# Mutating a minibinder against a MoaD/ThiS family protein

The target was a MoaD/ThiS family protein from Pseudomonadota.

Target sequence: MSGTIELRAFMGLTDVFKERQWTNPTFFPLDQEVTGAELMAQLDIPMARVEVIFINRLAIAADDAVIQPGDRVALVPPGVPGPHRYLLGFKNRKD

Starting minibinder: MSEAERARRRAEIEELARRLIEHAALGVDIAMEPEAYPDRRRRFREGYALAREARRRARRETDPELKREYRAVLRIVRMLEEILRQAEAAQ

Predicted complex (target, then binder):
């Protein structure tokens, strides 16, 4: 638990896990707090491929996410068009 | 159609989108921890039913502006359906 996150992919992102021969969910090494952008960089997945990160049942915009070791994390690609994104309950910062 | 009627219908579409997104988020939560949701089969059925209703409304809509709004809704529907399939497979 400590030093990893439980990482799950949804929709088209499952293909990335398959290509890497990862189980879904997989346990990914993480020993320090990271932002959503830092996590995606460590995963080598472009930010454009993720819209929402679920963290322990909280749905957060990928740009605003903060992930800690031990978190249960789900990556969800774009599927909510821009006019409806406010319905995800995200804080509007600077858009 | 009057501007007032179009606004009312747009509000209905927005409420539908809200419900679809809520079901999608619930589907992700259930997939991550299915044992916390003993009523998960009912929740899946409700999500699929809402998806079918959304597709039906989109097919019936004839106003060009509202049809454009429904195109956005249908993207949400496809997301919901795929998430529900994954959540069911995680059982």
């Amino acid at each position: 638990m400590s030093g990893t996150i439980e990482l799950r992919a949804f929709m088209g992102l499952t293909d990335v896990f398959k290509e890497r021969q990862w189980t879904n969910p997989t346990f990914f090494p993480l020993d320090q707090e990271v932002t959503g952008a830092e996590l995606m960089a460590q995963l080598d997945i472009p930010m454009a491929r993720v819209e929402v990160i679920f963290i322990n049942r909280l749905a957060i915009a990928a740009d605003d996410a903060v992930i800690q070791p031990g978190d249960r994390v789900a990556l969800v690609p774009p599927g909510v068009p821009g006019p409806h994104r406010y319905l995800l309950g995200f804080k509007n910062r600077k858009d | 159609m009057s501007e007032a009627e179009r606004a009312r219908r747009r509000a209905e579409i927005e409420e539908l989108a809200r419900r679809l997104i809520e079901h999608a988020a619930l589907g992700v939560d259930i997939a991550m921890e299915p044992e916390a949701y003993p009523d998960r089969r009912r929740r899946f059925r409700e999500g699929y039913a809402l998806a079918r209703e959304a597709r039906r409304r989109a097919r019936r809509e004839t106003d060009p502006e509202l049809k454009r709004e429904y195109r956005a809704v249908l993207r949400i529907v496809r997301m919901l359906e795929e998430i529900l399939r994954q959540a069911e497979a995680a059982q």

The target's site spanned a hydrophobic strand surface (F10, F54, V76), nearby arginines (R8, R57, R72), and a proline-rich loop (P77 to P81) leading into a helix bearing H84, Y86, L87 and L88. The binder met it with helix 1, the following loop and helix 3. All structures and outcomes here were computed predictions, not laboratory measurements.

## Trial 1

A25->K in helix 1 and A72->Q in helix 3 made a better predicted binder than the start. K25 kept alanine's contact with target F54 and added a hydrogen bond to the target's L88 backbone. Q72 extended from target P81 to P83, and binder I76 gained target V80. Either longer side chain may have helped by reaching further, and both were carried forward.

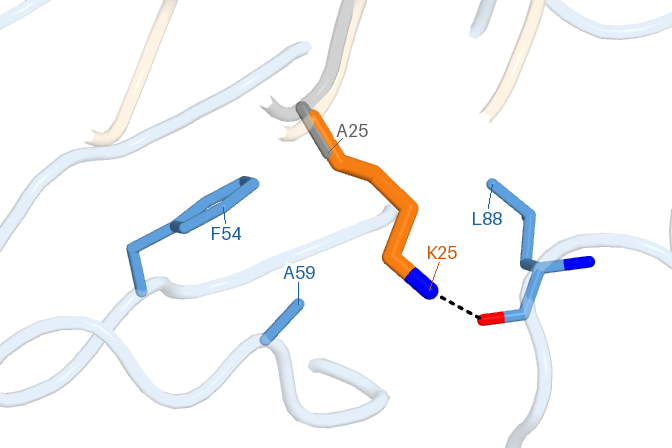
A25->K beside target F54, A59 and L88, with the old side chain gray, the new one orange and target residues blue. Here and below, any dashes link polar atoms that lie close in one sampled model; the text follows the consensus of the predictions, so the two can differ.

## Trial 2

I21->L in helix 1 with M79->Q in helix 3 brought a large predicted loss against the running best. L21 touched target V80, L87 and L88 just as isoleucine had. Q79 stayed against target M11 and G79, but both it and binder I76 lost target V80. These modest changes did not explain so large a drop.

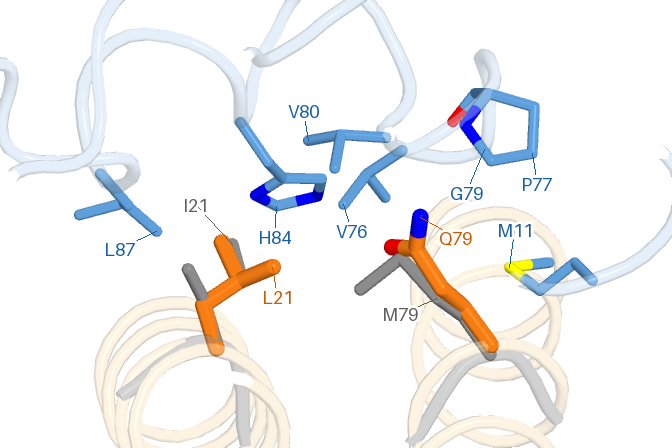
I21->L and M79->Q among target M11, G79, V80 and L87.

## Trial 3

A24->Y and D29->L in helix 1, together with M79->Q, were predicted to be beneficial. Where A24 had made no steady contact, tyrosine lay against target F54, V76, V80 and L88. L29 kept target R57 and added F54, while Q79 traded target V80 for hydrogen bonds to the P77 and G79 backbone. Fuller cover of the hydrophobic surface probably helped, though no mutation was isolated. All three entered the running best, and Q79's presence here cast suspicion on L21 in trial 2.

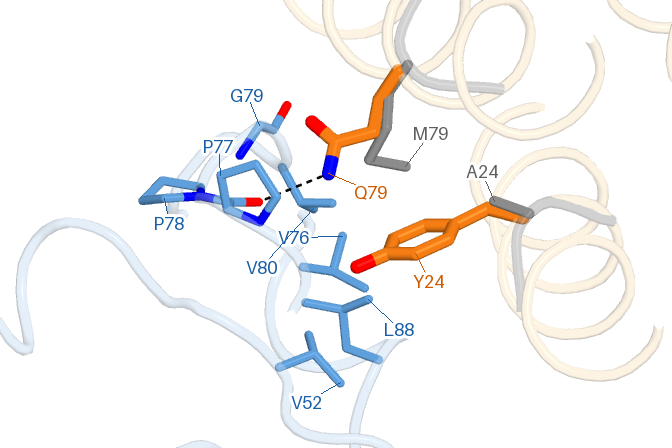
M79->Q and A24->Y near target V76, P77, G79, V80 and L88.

## Trial 4

E33->D in the loop, with E82->Q and A90->S in helix 3, was predicted to be about neutral and was not kept. The shorter acid preserved the salt bridges to target R57 and R72, and Q82 still rested on target M11. S90 gave up only a marginal contact with target R8.

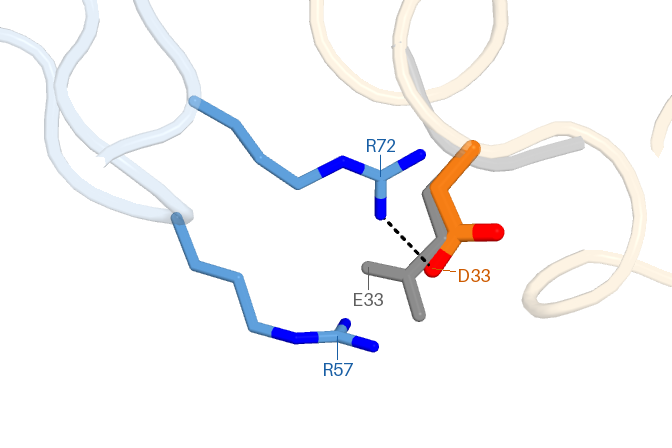
E33->D beside target R57 and R72.

## Trial 5

E14->L in helix 1, E33->P and I76->V in helix 3 gave a far poorer predicted binder. The complex could not be modelled reliably, leaving only the old contacts as clues. Leucine could not replace E14's hydrogen bonds to target H84 and Y86, nor proline E33's salt bridges, and valine offered less bulk toward target V80, P81 and H84.

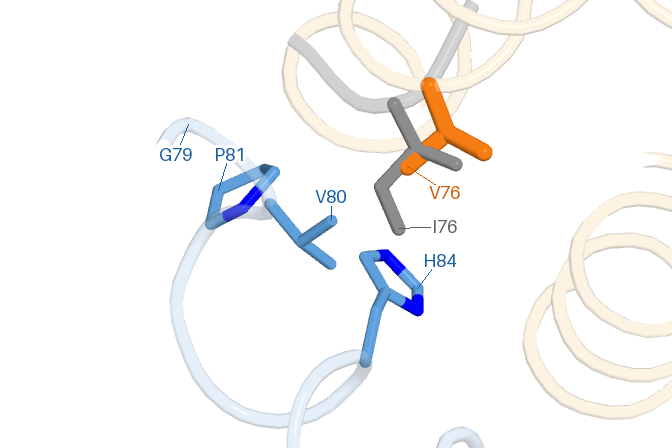
I76->V with target G79, V80, P81 and H84.

## Trial 6

E33->D and E82->Q, this time with A90 intact, left the score essentially unchanged, and the running best stood. D33 bridged only to target R72, while Q82 stayed on target M11. The salt bridge to target R57 therefore seemed dispensable.

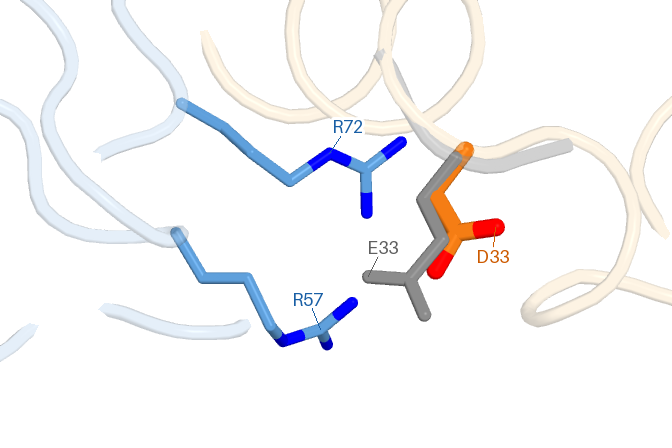
E33->D with the target arginines R57 and R72.

## Trial 7

K25->R and V28->E in helix 1, plus R75->W in helix 3, were predicted to be strongly deleterious. No dependable binding arrangement emerged. V28 had sat against target F10 and F54, where burying a carboxylate would probably be costly, but changes to K25's hydrogen bond or R75's contact with target P81 could also have mattered.

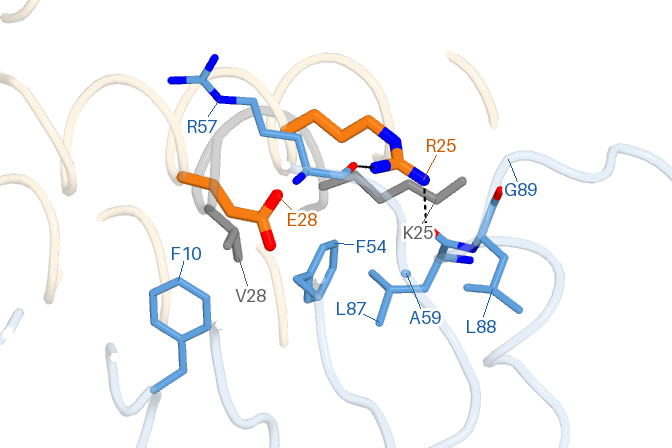
K25->R and V28->E near target F10, F54, R57 and L88.

## Trial 8

With V28->I, E33->A and A90->S, the design was far inferior by the score. A33 lost both salt bridges, although binder E35 picked up target R72, and S90 remained peripheral. I28 reached target V76, while binder Y24 lost target F54 and V76. Crowding of the tyrosine and removal of the acid were both plausible causes.

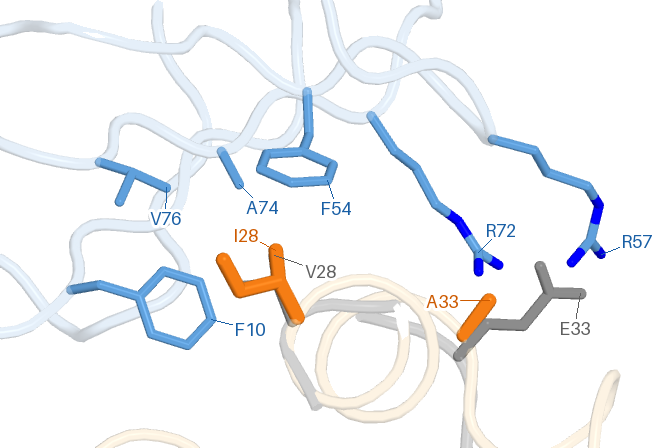
V28->I and E33->A among target F10, F54, R57, R72 and V76.

## Trial 9

E14->S and A31->Q in helix 1, combined with Q79->W, produced a large predicted loss. S14 no longer hydrogen-bonded to target H84 and Y86, and Q31 lost the backbone hydrogen bond to target R8. W79 spread over target P77 to G79 but dropped glutamine's bonds to that backbone. The added packing apparently could not offset these polar losses.

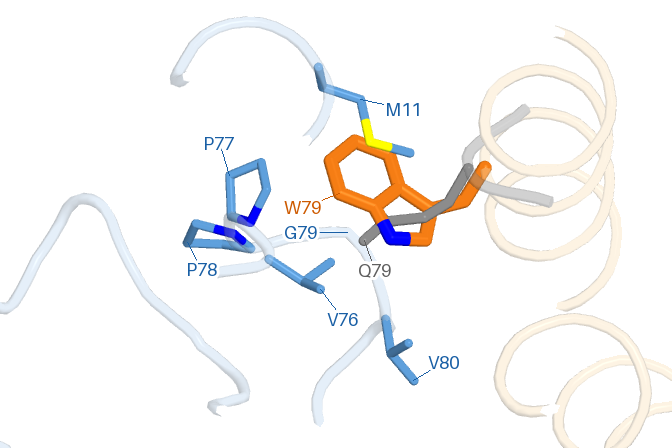
Q79->W against target M11 and V76 to V80.

## Trial 10

A31->G and R75->E yielded a poorer predicted binder. G31 kept the backbone bond to target R8 but lost target F10, and binder Q86 lost its bond to target A9. E75 still touched target P81. Alanine's methyl group may have served both packing and helix stability, though the charge reversal could have contributed.

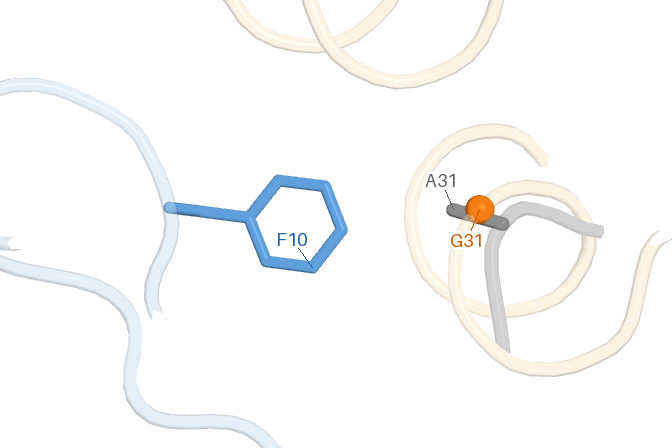
A31->G next to target F10.

## Trial 11

R18->H in helix 1, Q72->E and I76->V were predicted to be highly deleterious. H18 retained target L87, and E72 retained target P81 and P83. V76, however, kept only target P81, losing V80 and H84, while binder K25's hydrogen bond moved from target L88 to L87. Valine may have underfilled its space, but the altered charges could not be ruled out.

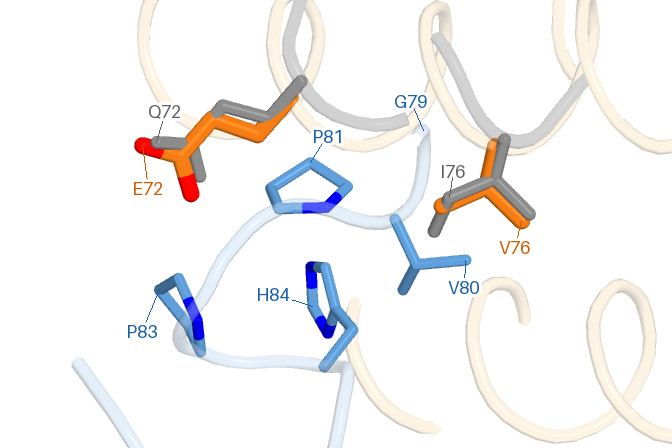
I76->V and Q72->E beside target V80, P81, P83 and H84.

## Trial 12

Q72->W and E82->W left the design inferior to the running best by the score. Both rings kept the old contacts, with W72 adding target H84 and W82 adding target G12. The contacts did not explain the loss, which showed that touching more of the target need not help.

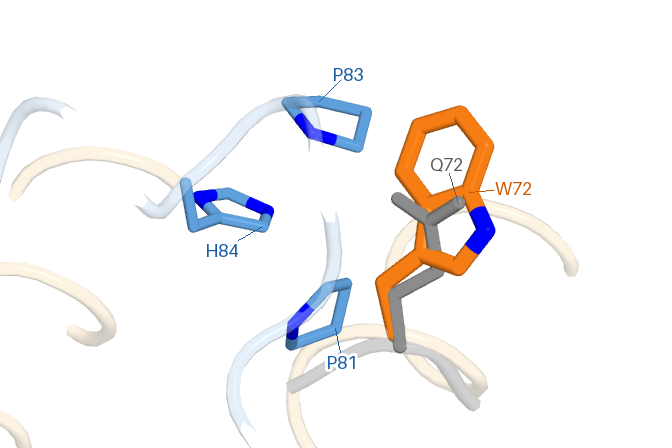
Q72->W near target P81, P83 and H84.

## Trial 13

Pairing K25->L with Q86->I in helix 3 led to a large predicted loss. The binder's position became uncertain. K25 had hydrogen-bonded to the target backbone at L88, and Q86 at A9 and M11. Neither hydrocarbon replacement could make such bonds, a likely source of the damage.

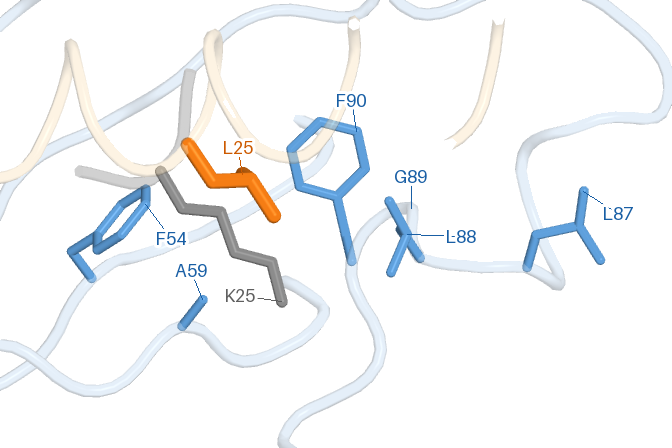
K25->L with target F54, A59 and L87 to F90.

## Trial 14

K25->L, now with R75->Y, made a much poorer predicted binder. L25 touched target F54 and L88 without lysine's hydrogen bond, and binder Y24 lost target F54, V80 and L88. Y75 kept target P81 and added G79. Together with trial 13, this suggested a role for lysine's polar tip, although L25 was never tested alone.

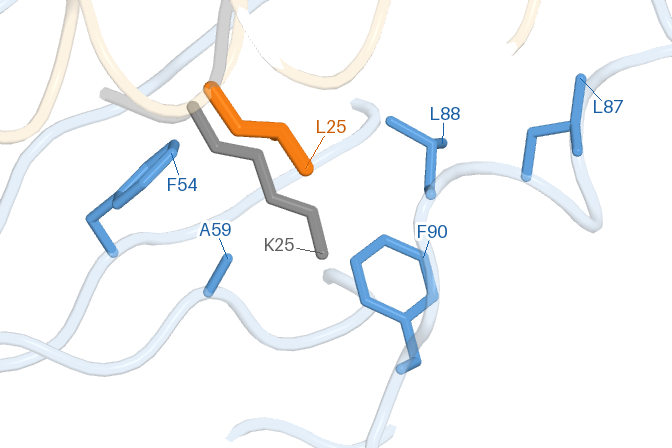
K25->L beside target F54, A59, L87, L88 and F90.

## Trial 15

For K25->P and E33->Q, the predicted loss was large. P25 touched target F54 and F90 but lost A59 and L88, and Q33 met target R72 without a salt bridge. Proline may have distorted helix 1, compounding the missing charge in the loop.

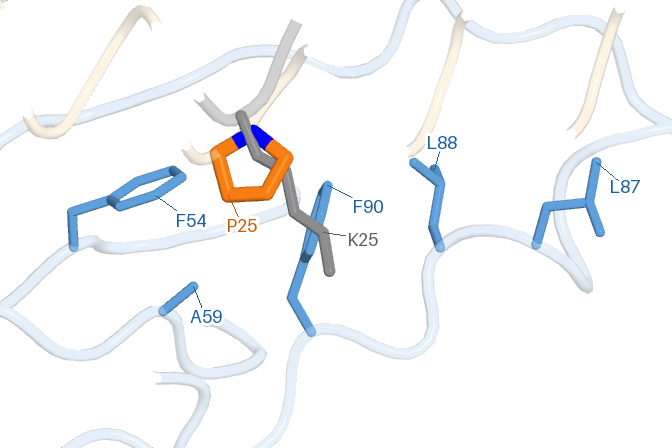
K25->P among target F54, A59, L88 and F90.

## Trial 16

V28->G with E33->Q was far inferior by the score. G28 only grazed target F10 and F54, as Q33 did target R57 and R72. Binder Y24 and K25 also came away from target F54. The pair seemed to loosen both the hydrophobic center and its charged edge.

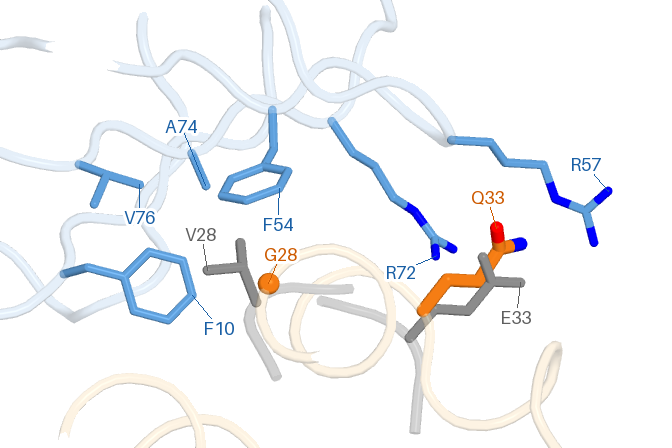
V28->G and E33->Q with target F10, F54, R57 and R72.

## Trial 17

I21->A, L29->K and R75->Y were predicted to be severely deleterious. The modelled placement was too uncertain to yield new contacts. I21 had covered target L87 and L88, L29 target F54 and R57, and R75 target P81. Alanine plausibly left a gap, and lysine may have been repelled by target R57.

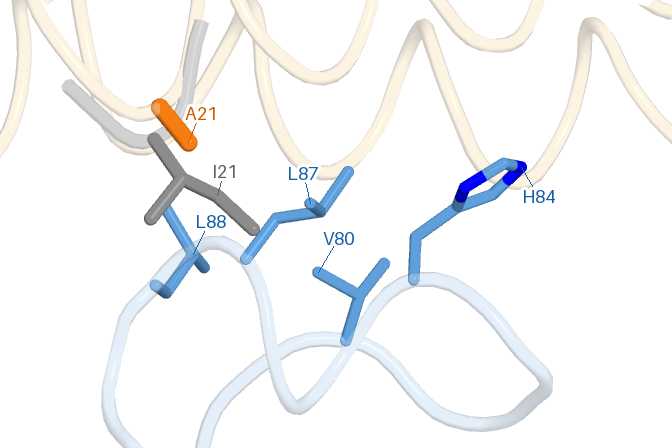
I21->A near target V80, H84, L87 and L88.

## Trial 18

M32->Q in helix 1 and Q79->V brought no clear predicted gain or loss and were not adopted. Q32 kept target R72 but lost F54, V73 and A74. V79 still touched target M11 and G79, without the backbone hydrogen bonds. Neither methionine's wider packing nor those bonds appeared essential.

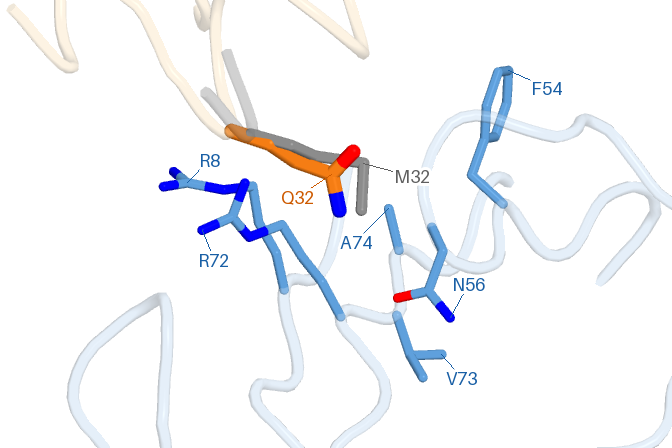
M32->Q beside target F54, R72, V73 and A74.

## The final design

The overall best came from trial 3 and was a far better predicted binder than the start, with a confidently modelled interface. It carried A24->Y, A25->K, D29->L, A72->Q and M79->Q.

Final sequence: MSEAERARRRAEIEELARRLIEHYKLGVLIAMEPEAYPDRRRRFREGYALAREARRRARRETDPELKREYRQVLRIVRQLEEILRQAEAAQ

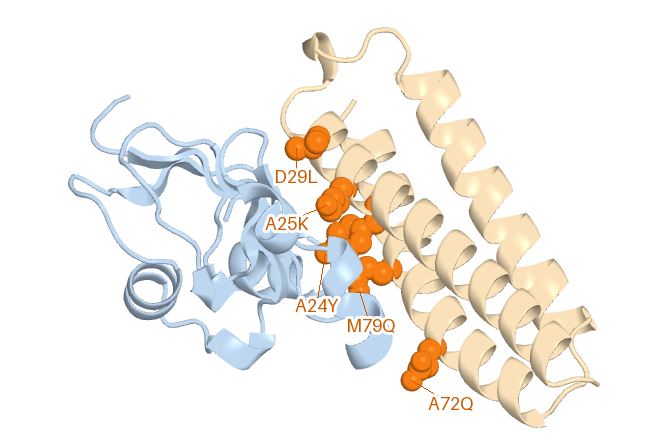
The final complex, with the target pale blue, the binder pale orange and side chains that differ from the start as orange spheres.

## What the predictions favored

Because mutations always came in groups, preferences at single positions remained inferences. The predictions favored close hydrophobic cover of target F10, F54, V80, L87 and L88, supplied by binder I21, an aromatic Y24, a compact V28, L29, A31 and I76. Around this core, they favored hydrogen-bonding side chains at binder E14, K25 and Q86, and an acid of either length at position 33 facing target R72. Binder positions 32 and 82 tolerated glutamine, and 79 accepted glutamine or valine.

The changes to avoid, going by the predictions, were shrinking the core residues, altering the size or charge of binder V28, placing proline or glycine in helix 1, removing the acid at 33 or the hydrogen bonds at 14, 25 and 86, and adding bulky aromatics along helix 3.